# Reshaping a helical minibinder against a Bacteroidales thioredoxin fold protein

The target is a thioredoxin fold domain-containing protein from Bacteroidales.

Target sequence: MEQFAEKIGFILEQDTSFHFKGNRPAVVDFNATWCGPCRKLAPILDELAKQFKGKVDFYSVDVDKNKPLAQALQVRSVPFLVFFPKKGTPKTLTGLYPKEVIAKKINEILLGK

Starting binder, 78 residues: LREQLRLLRDPRFPAERLAATARELVREFARRAGDTENARMHVANFEEMIDELADEKRRGKGPDTSKLANGLEFHLLN

In silico complex, binder last:
């Protein structure tokens, strides 16, 4: 996964939003090294990144290394997934879920299926 | 809570107090988070980290407590 900050340019507007400038829909995984469930989610997201290659980009954000971004998005628990459609309001998912559940969310939220 | 988190990061904090102090913070996390699967997984992970770090400190190895402290801080102080 590519670094989120390098790819998209971050603008915090009054702690309520920022502009996602990527060319494709994206999934952003907010995680931490102390997070056991995050370590279980990582291989699932690797598989999904391969499955949706070319259609959906996947990013990883360490909340300890990106505190302003985590605070702006009000990340209070990890794992925390944010689904960024090309247009419209991002959707979120908190906690560890099976690959199939996350894949369904990707199709519905990001790909219109 | 800030003082206890600072003590966990202090390399001079006694090994015999490290585990007790950290477990007090884990109990507070559990109280705030409620009884969910995600919270139980975090508690189990924190407890394992505490056991490992306390053992390392008793052996004089000077453990890196930053992951433990960061995780507890994240949940308790935002």
């Amino acid at each position: 996964m590519e670094q989120f900050a390098e790819k998209i340019g971050f603008i915090l507007e009054q702690d309520t939003s920022f502009h996602f400038k990527g060319n494709r829909p994206a999934v952003v995984d907010f995680n931490a090294t102390w997070c056991g469930p995050c370590r279980k989610l990582a291989p699932i997201l690797d598989e999904l990144a391969k499955q949706f290659k070319g259609k959906v980009d996947f990013y990883s954000v360490d909340v300890d290394k990106n505190k302003p971004l985590a605070q702006a998005l009000q990340v209070r628990s990890v794992p925390f997934l944010v689904f960024f459609p090309k247009k419209g309001t991002p959707k979120t998912l908190t906690g560890l879920y099976p690959k199939e559940v996350i894949a369904k969310k990707i199709n519905e939220i990001l790909l219109g299926k | 809570l800030r003082e206890q988190l600072r003590l966990l990061r202090d390399p001079r904090f006694p090994a015999e107090r490290l585990a007790a102090t950290a477990r007090e913070l884990v109990r507070e996390f559990a109280r705030r988070a409620g009884d969910t699967e995600n919270a139980r997984m975090h508690v189990a992970n924190f407890e394992e980290m505490i056991d490992e770090l306390a053992d390392e400190k008793r052996r004089g190895k000077g453990p890196d407590t930053s992951k433990l402290a960061n995780g507890l801080e994240f949940h308790l102080l935002n």

The structures and binding effects described here are all computed, not measured, and only experiments could confirm them.

## Helix 3 beside W34 and G36

Introducing N45->D into the binder is predicted to raise its affinity for the target, so this design becomes the incumbent. In the starting model, N45 in helix 3 hydrogen-bonds to the backbone of the target's W34 and to the target's R39. D45 gives up both and hydrogen-bonds instead to the backbone of the target's G36. An acidic side chain probably suits this spot, with a backbone partner in reach and a basic residue nearby.

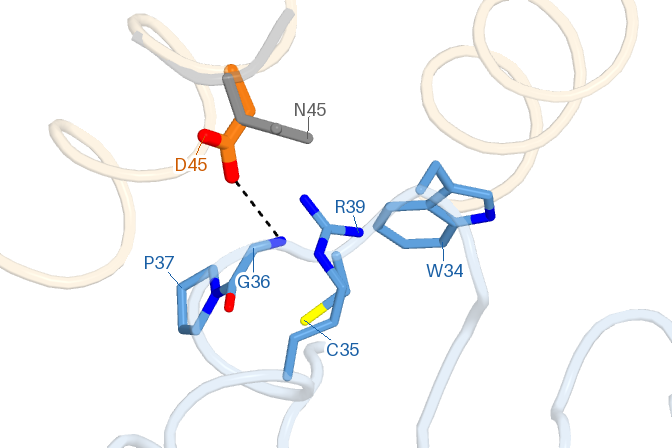
Close-up of N45->D, with the old side chain in gray, the new one in orange and the target's W34, C35, G36, P37 and R39 in blue. Throughout, dashed lines are the polar contacts of just the one model drawn; the description keeps to bonds found in a majority of the models.

## Helix 4 over T33 and W34

The next step tries K67->M together with H75->W; binding to the target drops, per model, and the incumbent stays. Both positions lie in the binder's helix 4. M67 packs against the target's T33 and W34, where K67 touched only T33, and W75 adds S77 to the W34 contact that H75 already had. Meanwhile, binder residue N38 loses its hydrogen bonds to S77 and to the backbone of V78. The added nonpolar packing may not repay those lost polar contacts, and the pair can't be separated here.

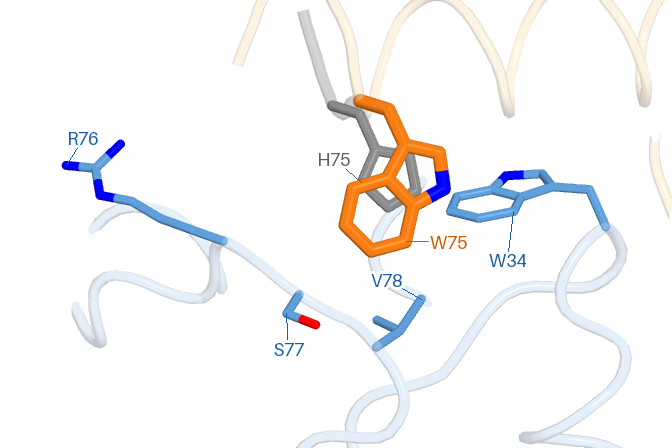
Close-up of H75->W, with the target's W34, R76, S77 and V78.

For the K67->L variant, the modelled interface with the target binds worse than the incumbent, which is kept. The binder's K67 rests on the target's T33; L67 only grazes T33 and W34. Two neighbours also let go, M49 from W34 and N70 from D64. Leucine is shorter than lysine and uncharged, which may leave it poorly matched to this edge.

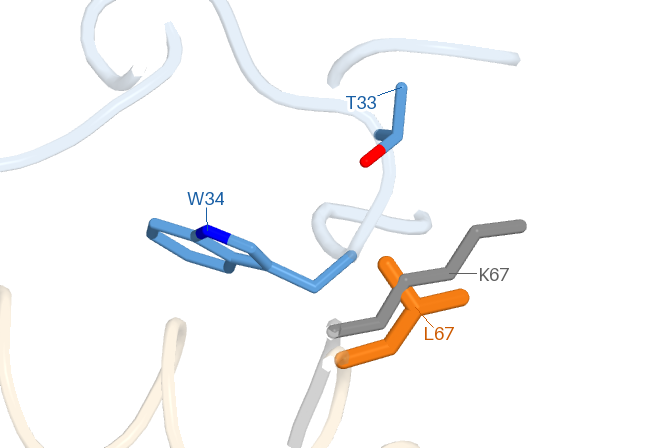
Close-up of K67->L, with the target's T33 and W34.

Introduced into the binder, F74->V gives a predicted affinity that is badly compromised, and the incumbent remains. F74, in helix 4, lies against six target residues: W34, V63, V75, R76, S77 and V78. With V74 the model no longer settles on a reliable placement, so there are no new contacts to interpret. The likely reason is size, since valine is much smaller than phenylalanine and has no aromatic ring.

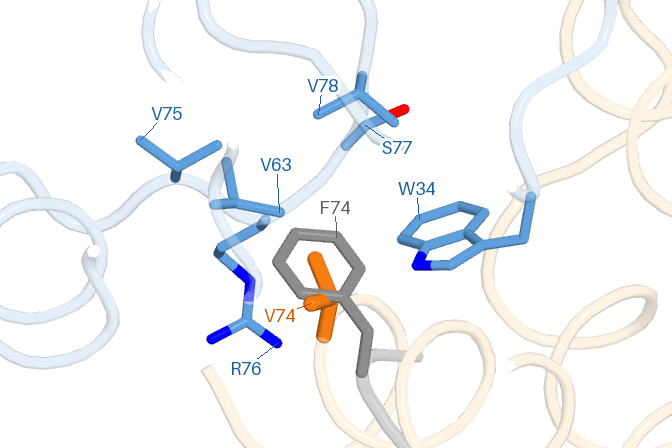
Close-up of F74->V, with the target's W34, V63, V75, R76, S77 and V78.

## Helix 3 facing P37 and G95

On this prediction, N38->L would make binding much stronger, and the design carrying it becomes the incumbent. N38, in helix 3, hydrogen-bonds to the target's S77 and to the backbone of V78. L38 makes neither bond and packs against P37 and G95 instead. A nonpolar side chain probably suits the proline surface better than an amide does, even at the cost of two hydrogen bonds.

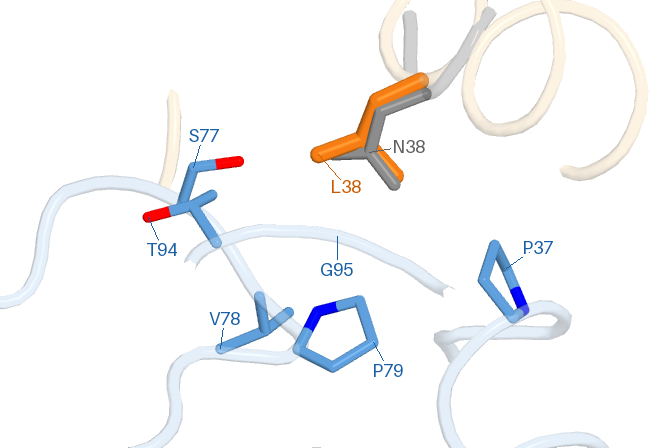
Close-up of N38->L, with the target's P37, S77, V78, P79, T94 and G95.

What L38->F and H42->S do together, basically, is reduce predicted binding by a wide margin, so the incumbent stands. Before the change, L38 covers P37 and G95, while H42, also in helix 3, packs on C35, P37 and V78 and hydrogen-bonds to the backbone of V78. Afterwards neither new side chain has a dependable position in the model. Serine is too small to replace histidine's packing, but this step alone can't say which replacement does the damage.

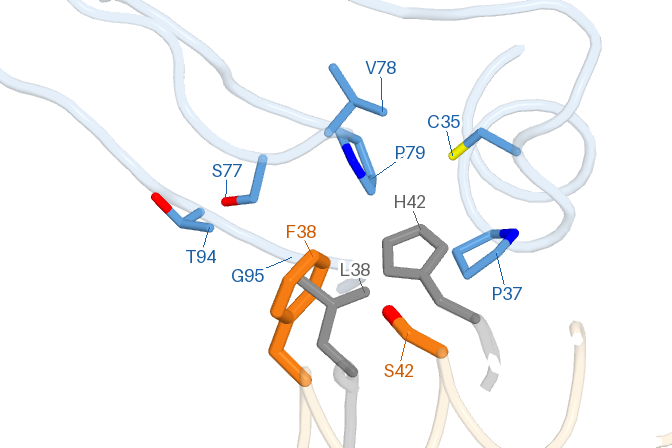
Close-up of L38->F and H42->S, with the target's C35, P37, S77, V78, P79, T94 and G95.

## Helix 4 between W34 and V78

Introducing F74->Y into the binder is predicted to lower its affinity for the target sharply, and the incumbent is kept. Y74 still packs on W34, V63, V75 and R76 and gains a hydrogen bond to the backbone of V75, but it loses S77 and V78. Elsewhere, the binder's E73 drops its salt bridge with the target's K67, H42 comes away from V78, and N70 from D64. Tyrosine's extra hydroxyl is perhaps a poor fit in a site that phenylalanine fills with nonpolar contact.

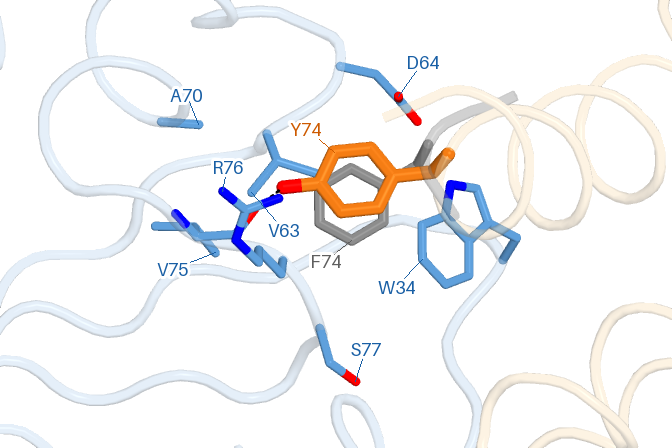
Close-up of F74->Y, with the target's W34, V63, D64, A70, V75, R76 and S77.

The next step tries G71->Y; binding to the target drops, per model, and the incumbent stays. G71, in helix 4, has only a glancing contact with W34, whereas Y71 packs on W34 and C35. M41 and H75 also gain contacts, yet H42 loses V78, N70 loses D64, and E73 loses its salt bridge with the target's K67. A large side chain where there was none may be pushing its neighbours out of place.

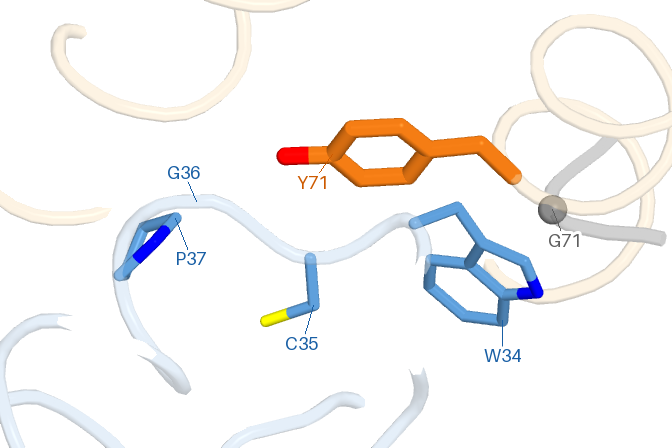
Close-up of G71->Y, with the target's W34, C35, G36 and P37.

## Both helices around W34, P37 and V78

For the variant with H42->I and K67->S, the modelled interface with the target binds far worse, and the incumbent is retained. H42 contributes packing on C35, P37 and V78 plus its hydrogen bond to the backbone of V78; the binder's K67 now only brushes T33 and W34. Neither replacement is placed with confidence. Isoleucine's side chain cannot hydrogen-bond, which may matter, but the two changes are not separated.

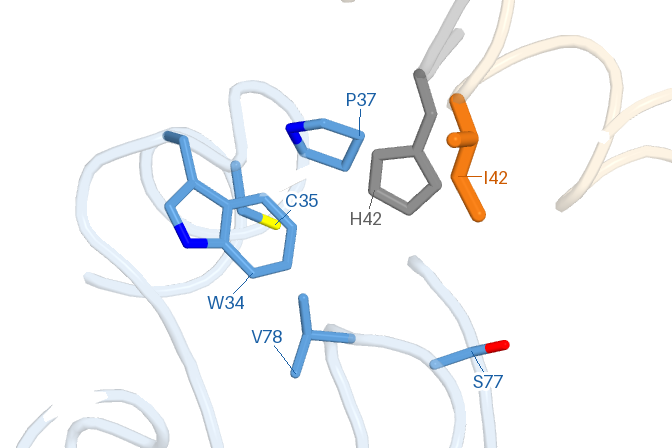
Close-up of H42->I, with the target's W34, C35, P37, S77 and V78.

Introduced into the binder, L38->K and D45->G give a predicted affinity that is severely compromised, leaving the incumbent in place. The packing of L38 on P37 and G95 and the hydrogen bond from D45 to the backbone of G36 are both at stake, and neither new residue has a trustworthy position. One replacement puts a charge where a nonpolar side chain sat, and the other removes a side chain altogether. Either could be responsible.

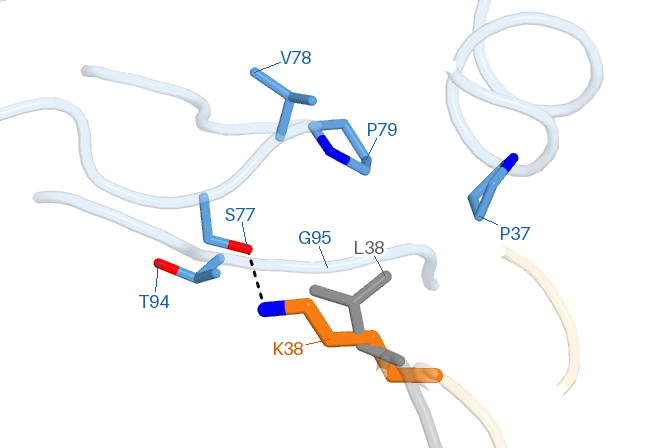
Close-up of L38->K, with the target's P37, S77, V78, P79, T94 and G95.

On this prediction, D45->Q with N78->V would make binding much weaker, so the incumbent holds. Q45 packs on G36 and hydrogen-bonds to R39, but no longer bonds to the G36 backbone. At the binder's C-terminal end, N78 lightly touches the target's Q71 and R76, while V78 has no lasting contact. E73 also loses its salt bridge, and F74 its packing on the target's V78. Glutamine lacks aspartate's charge, one possible factor in a result that belongs to the pair.

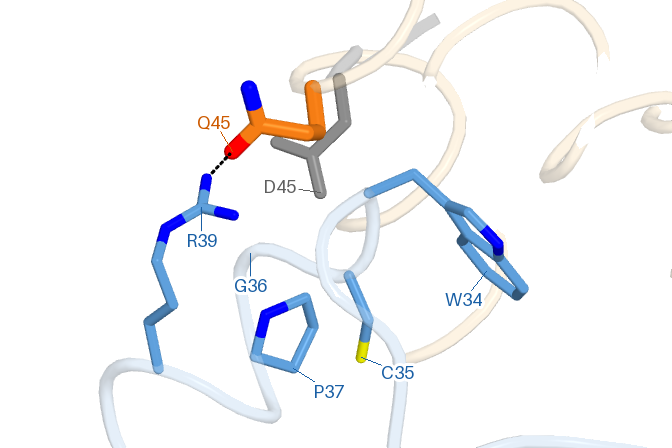
Close-up of D45->Q, with the target's W34, C35, G36, P37 and R39.

What M49->K does, basically, is reduce predicted binding, and the incumbent stays. M49, in helix 3, grazes the target's W34; K49 makes no lasting contact. The binder's K67 gains packing on T33, but E73 loses its salt bridge with the target's K67. A nonpolar methionine is probably more at home beside tryptophan than a charged lysine.

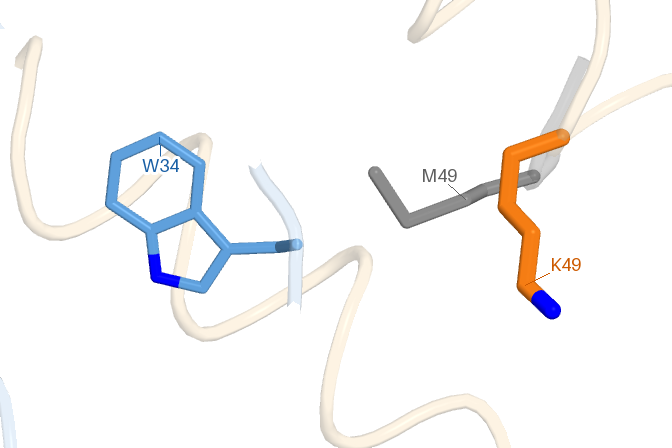
Close-up of M49->K, with the target's W34.

## The C-terminal end near R76 and S77

Introducing H42->I and N78->W into the binder is predicted to lower its affinity for the target greatly, and the incumbent remains. I42 has no lasting contact, so the packing and hydrogen bond of H42 are gone. W78 packs on the target's V63 and K67, and D45 gains a salt bridge with R39, while N70 and E73 lose their partners. The new contacts evidently don't compensate in the model, though the cost can't be assigned to either replacement.

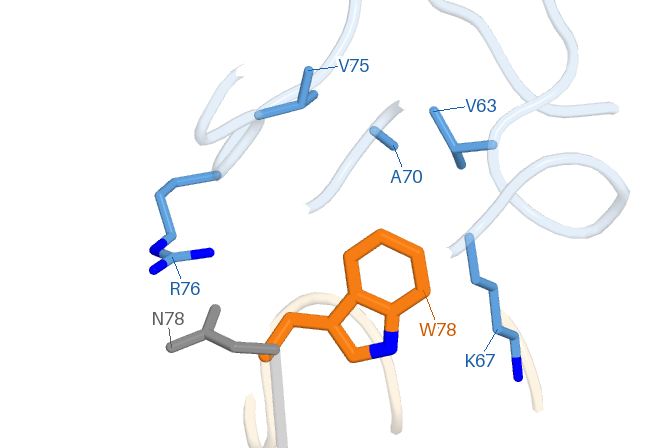
Close-up of N78->W, with the target's V63, K67, A70, V75 and R76.

The next step tries E47->A and N78->Q; binding to the target rises, per model, and this design becomes the incumbent. Position 47, in helix 3, has no lasting target contact before or after. Q78 replaces N78's light touch with packing on R76 and a hydrogen bond to that residue's backbone. Glutamine's greater length is a plausible reason, although a contribution from A47 isn't excluded.

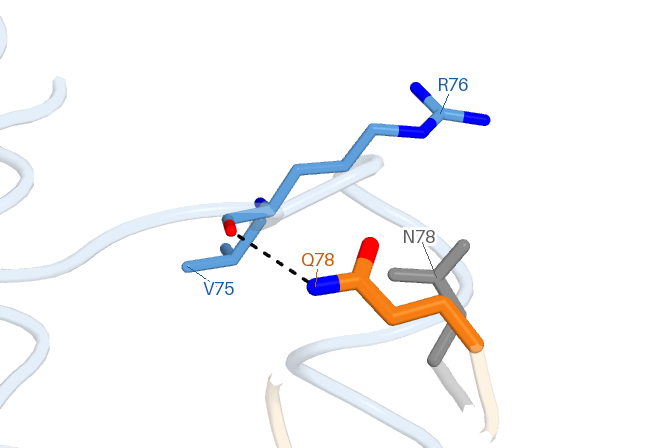
Close-up of N78->Q, with the target's V75 and R76.

For the variant with E16->D and H75->F, the modelled interface with the target binds better, and it becomes the incumbent. Position 16, in helix 2, has no lasting target contact with either residue. H75 packs on W34 alone, while F75 packs on W34 and S77. A nonpolar aromatic ring suits a tryptophan neighbour, so F75 is the likelier contributor, but the two were not tried apart.

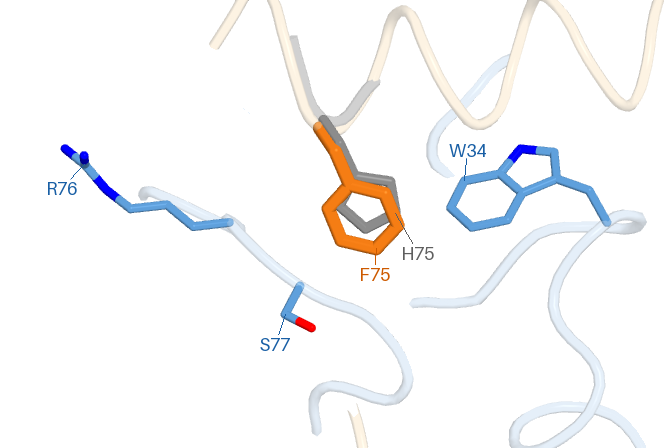
Close-up of H75->F, with the target's W34, R76 and S77.

## Helix 3 facing P37 and G95, revisited

Introduced into the binder, L38->F gives a predicted affinity that is severely compromised, and the incumbent is unchanged. F38 keeps G95 and adds S77, V78 and P79, but loses P37. The longer contact list doesn't explain the loss; phenylalanine's bulk may simply fit badly. Here the replacement stands alone, so it is harmful by itself in the model, whereas H42->S remains unjudged.

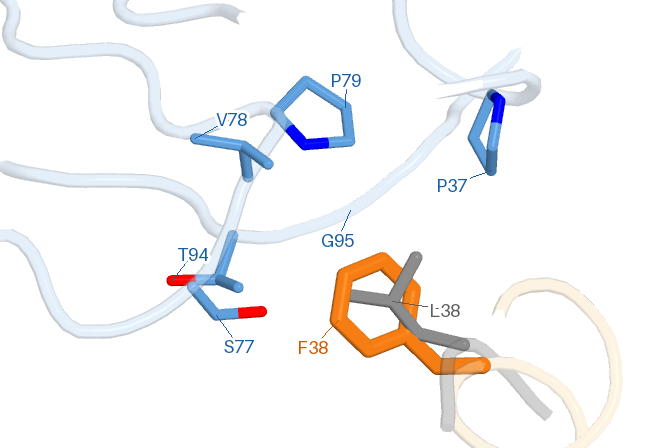
Close-up of L38->F, with the target's P37, S77, V78, P79, T94 and G95.

The best design overall is therefore the one that introduced D16 and F75, which also carries L38, D45, A47 and Q78. It is predicted to bind far better than the starting design.

Final binder: LREQLRLLRDPRFPADRLAATARELVREFARRAGDTELARMHVADFAEMIDELADEKRRGKGPDTSKLANGLEFFLLQ

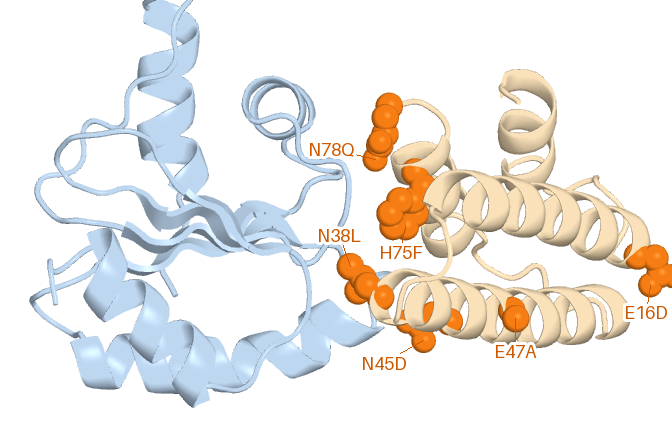
The whole final complex, with the target in pale blue, the binder in pale orange and the side chains that differ from the start as orange spheres.

## What this target wants from a binder

The predictions favor two helices that close around W34, P37 and the loop from V75 to V78. The clearest demands come from single replacements. Position 74 needs phenylalanine: neither the smaller valine nor the more polar tyrosine is tolerated. Position 38 wants leucine, a mid-sized nonpolar side chain against P37 and G95; asparagine is much weaker and phenylalanine much worse, and lysine fails alongside another change.

Aspartate is favored over asparagine at 45, where it reaches the G36 backbone. Glycine at 71 and methionine at 49 are best left alone, and lysine at 67 is preferred to leucine.

Other lessons are less certain because edits came together. Phenylalanine at 75 and glutamine at 78 look helpful, and histidine at 42 looks worth keeping, since every design that replaced it fared far worse. What to avoid is bulk or charge in the nonpolar contacts, and counting contacts as proof: several replacements gain new ones and are still predicted to bind worse.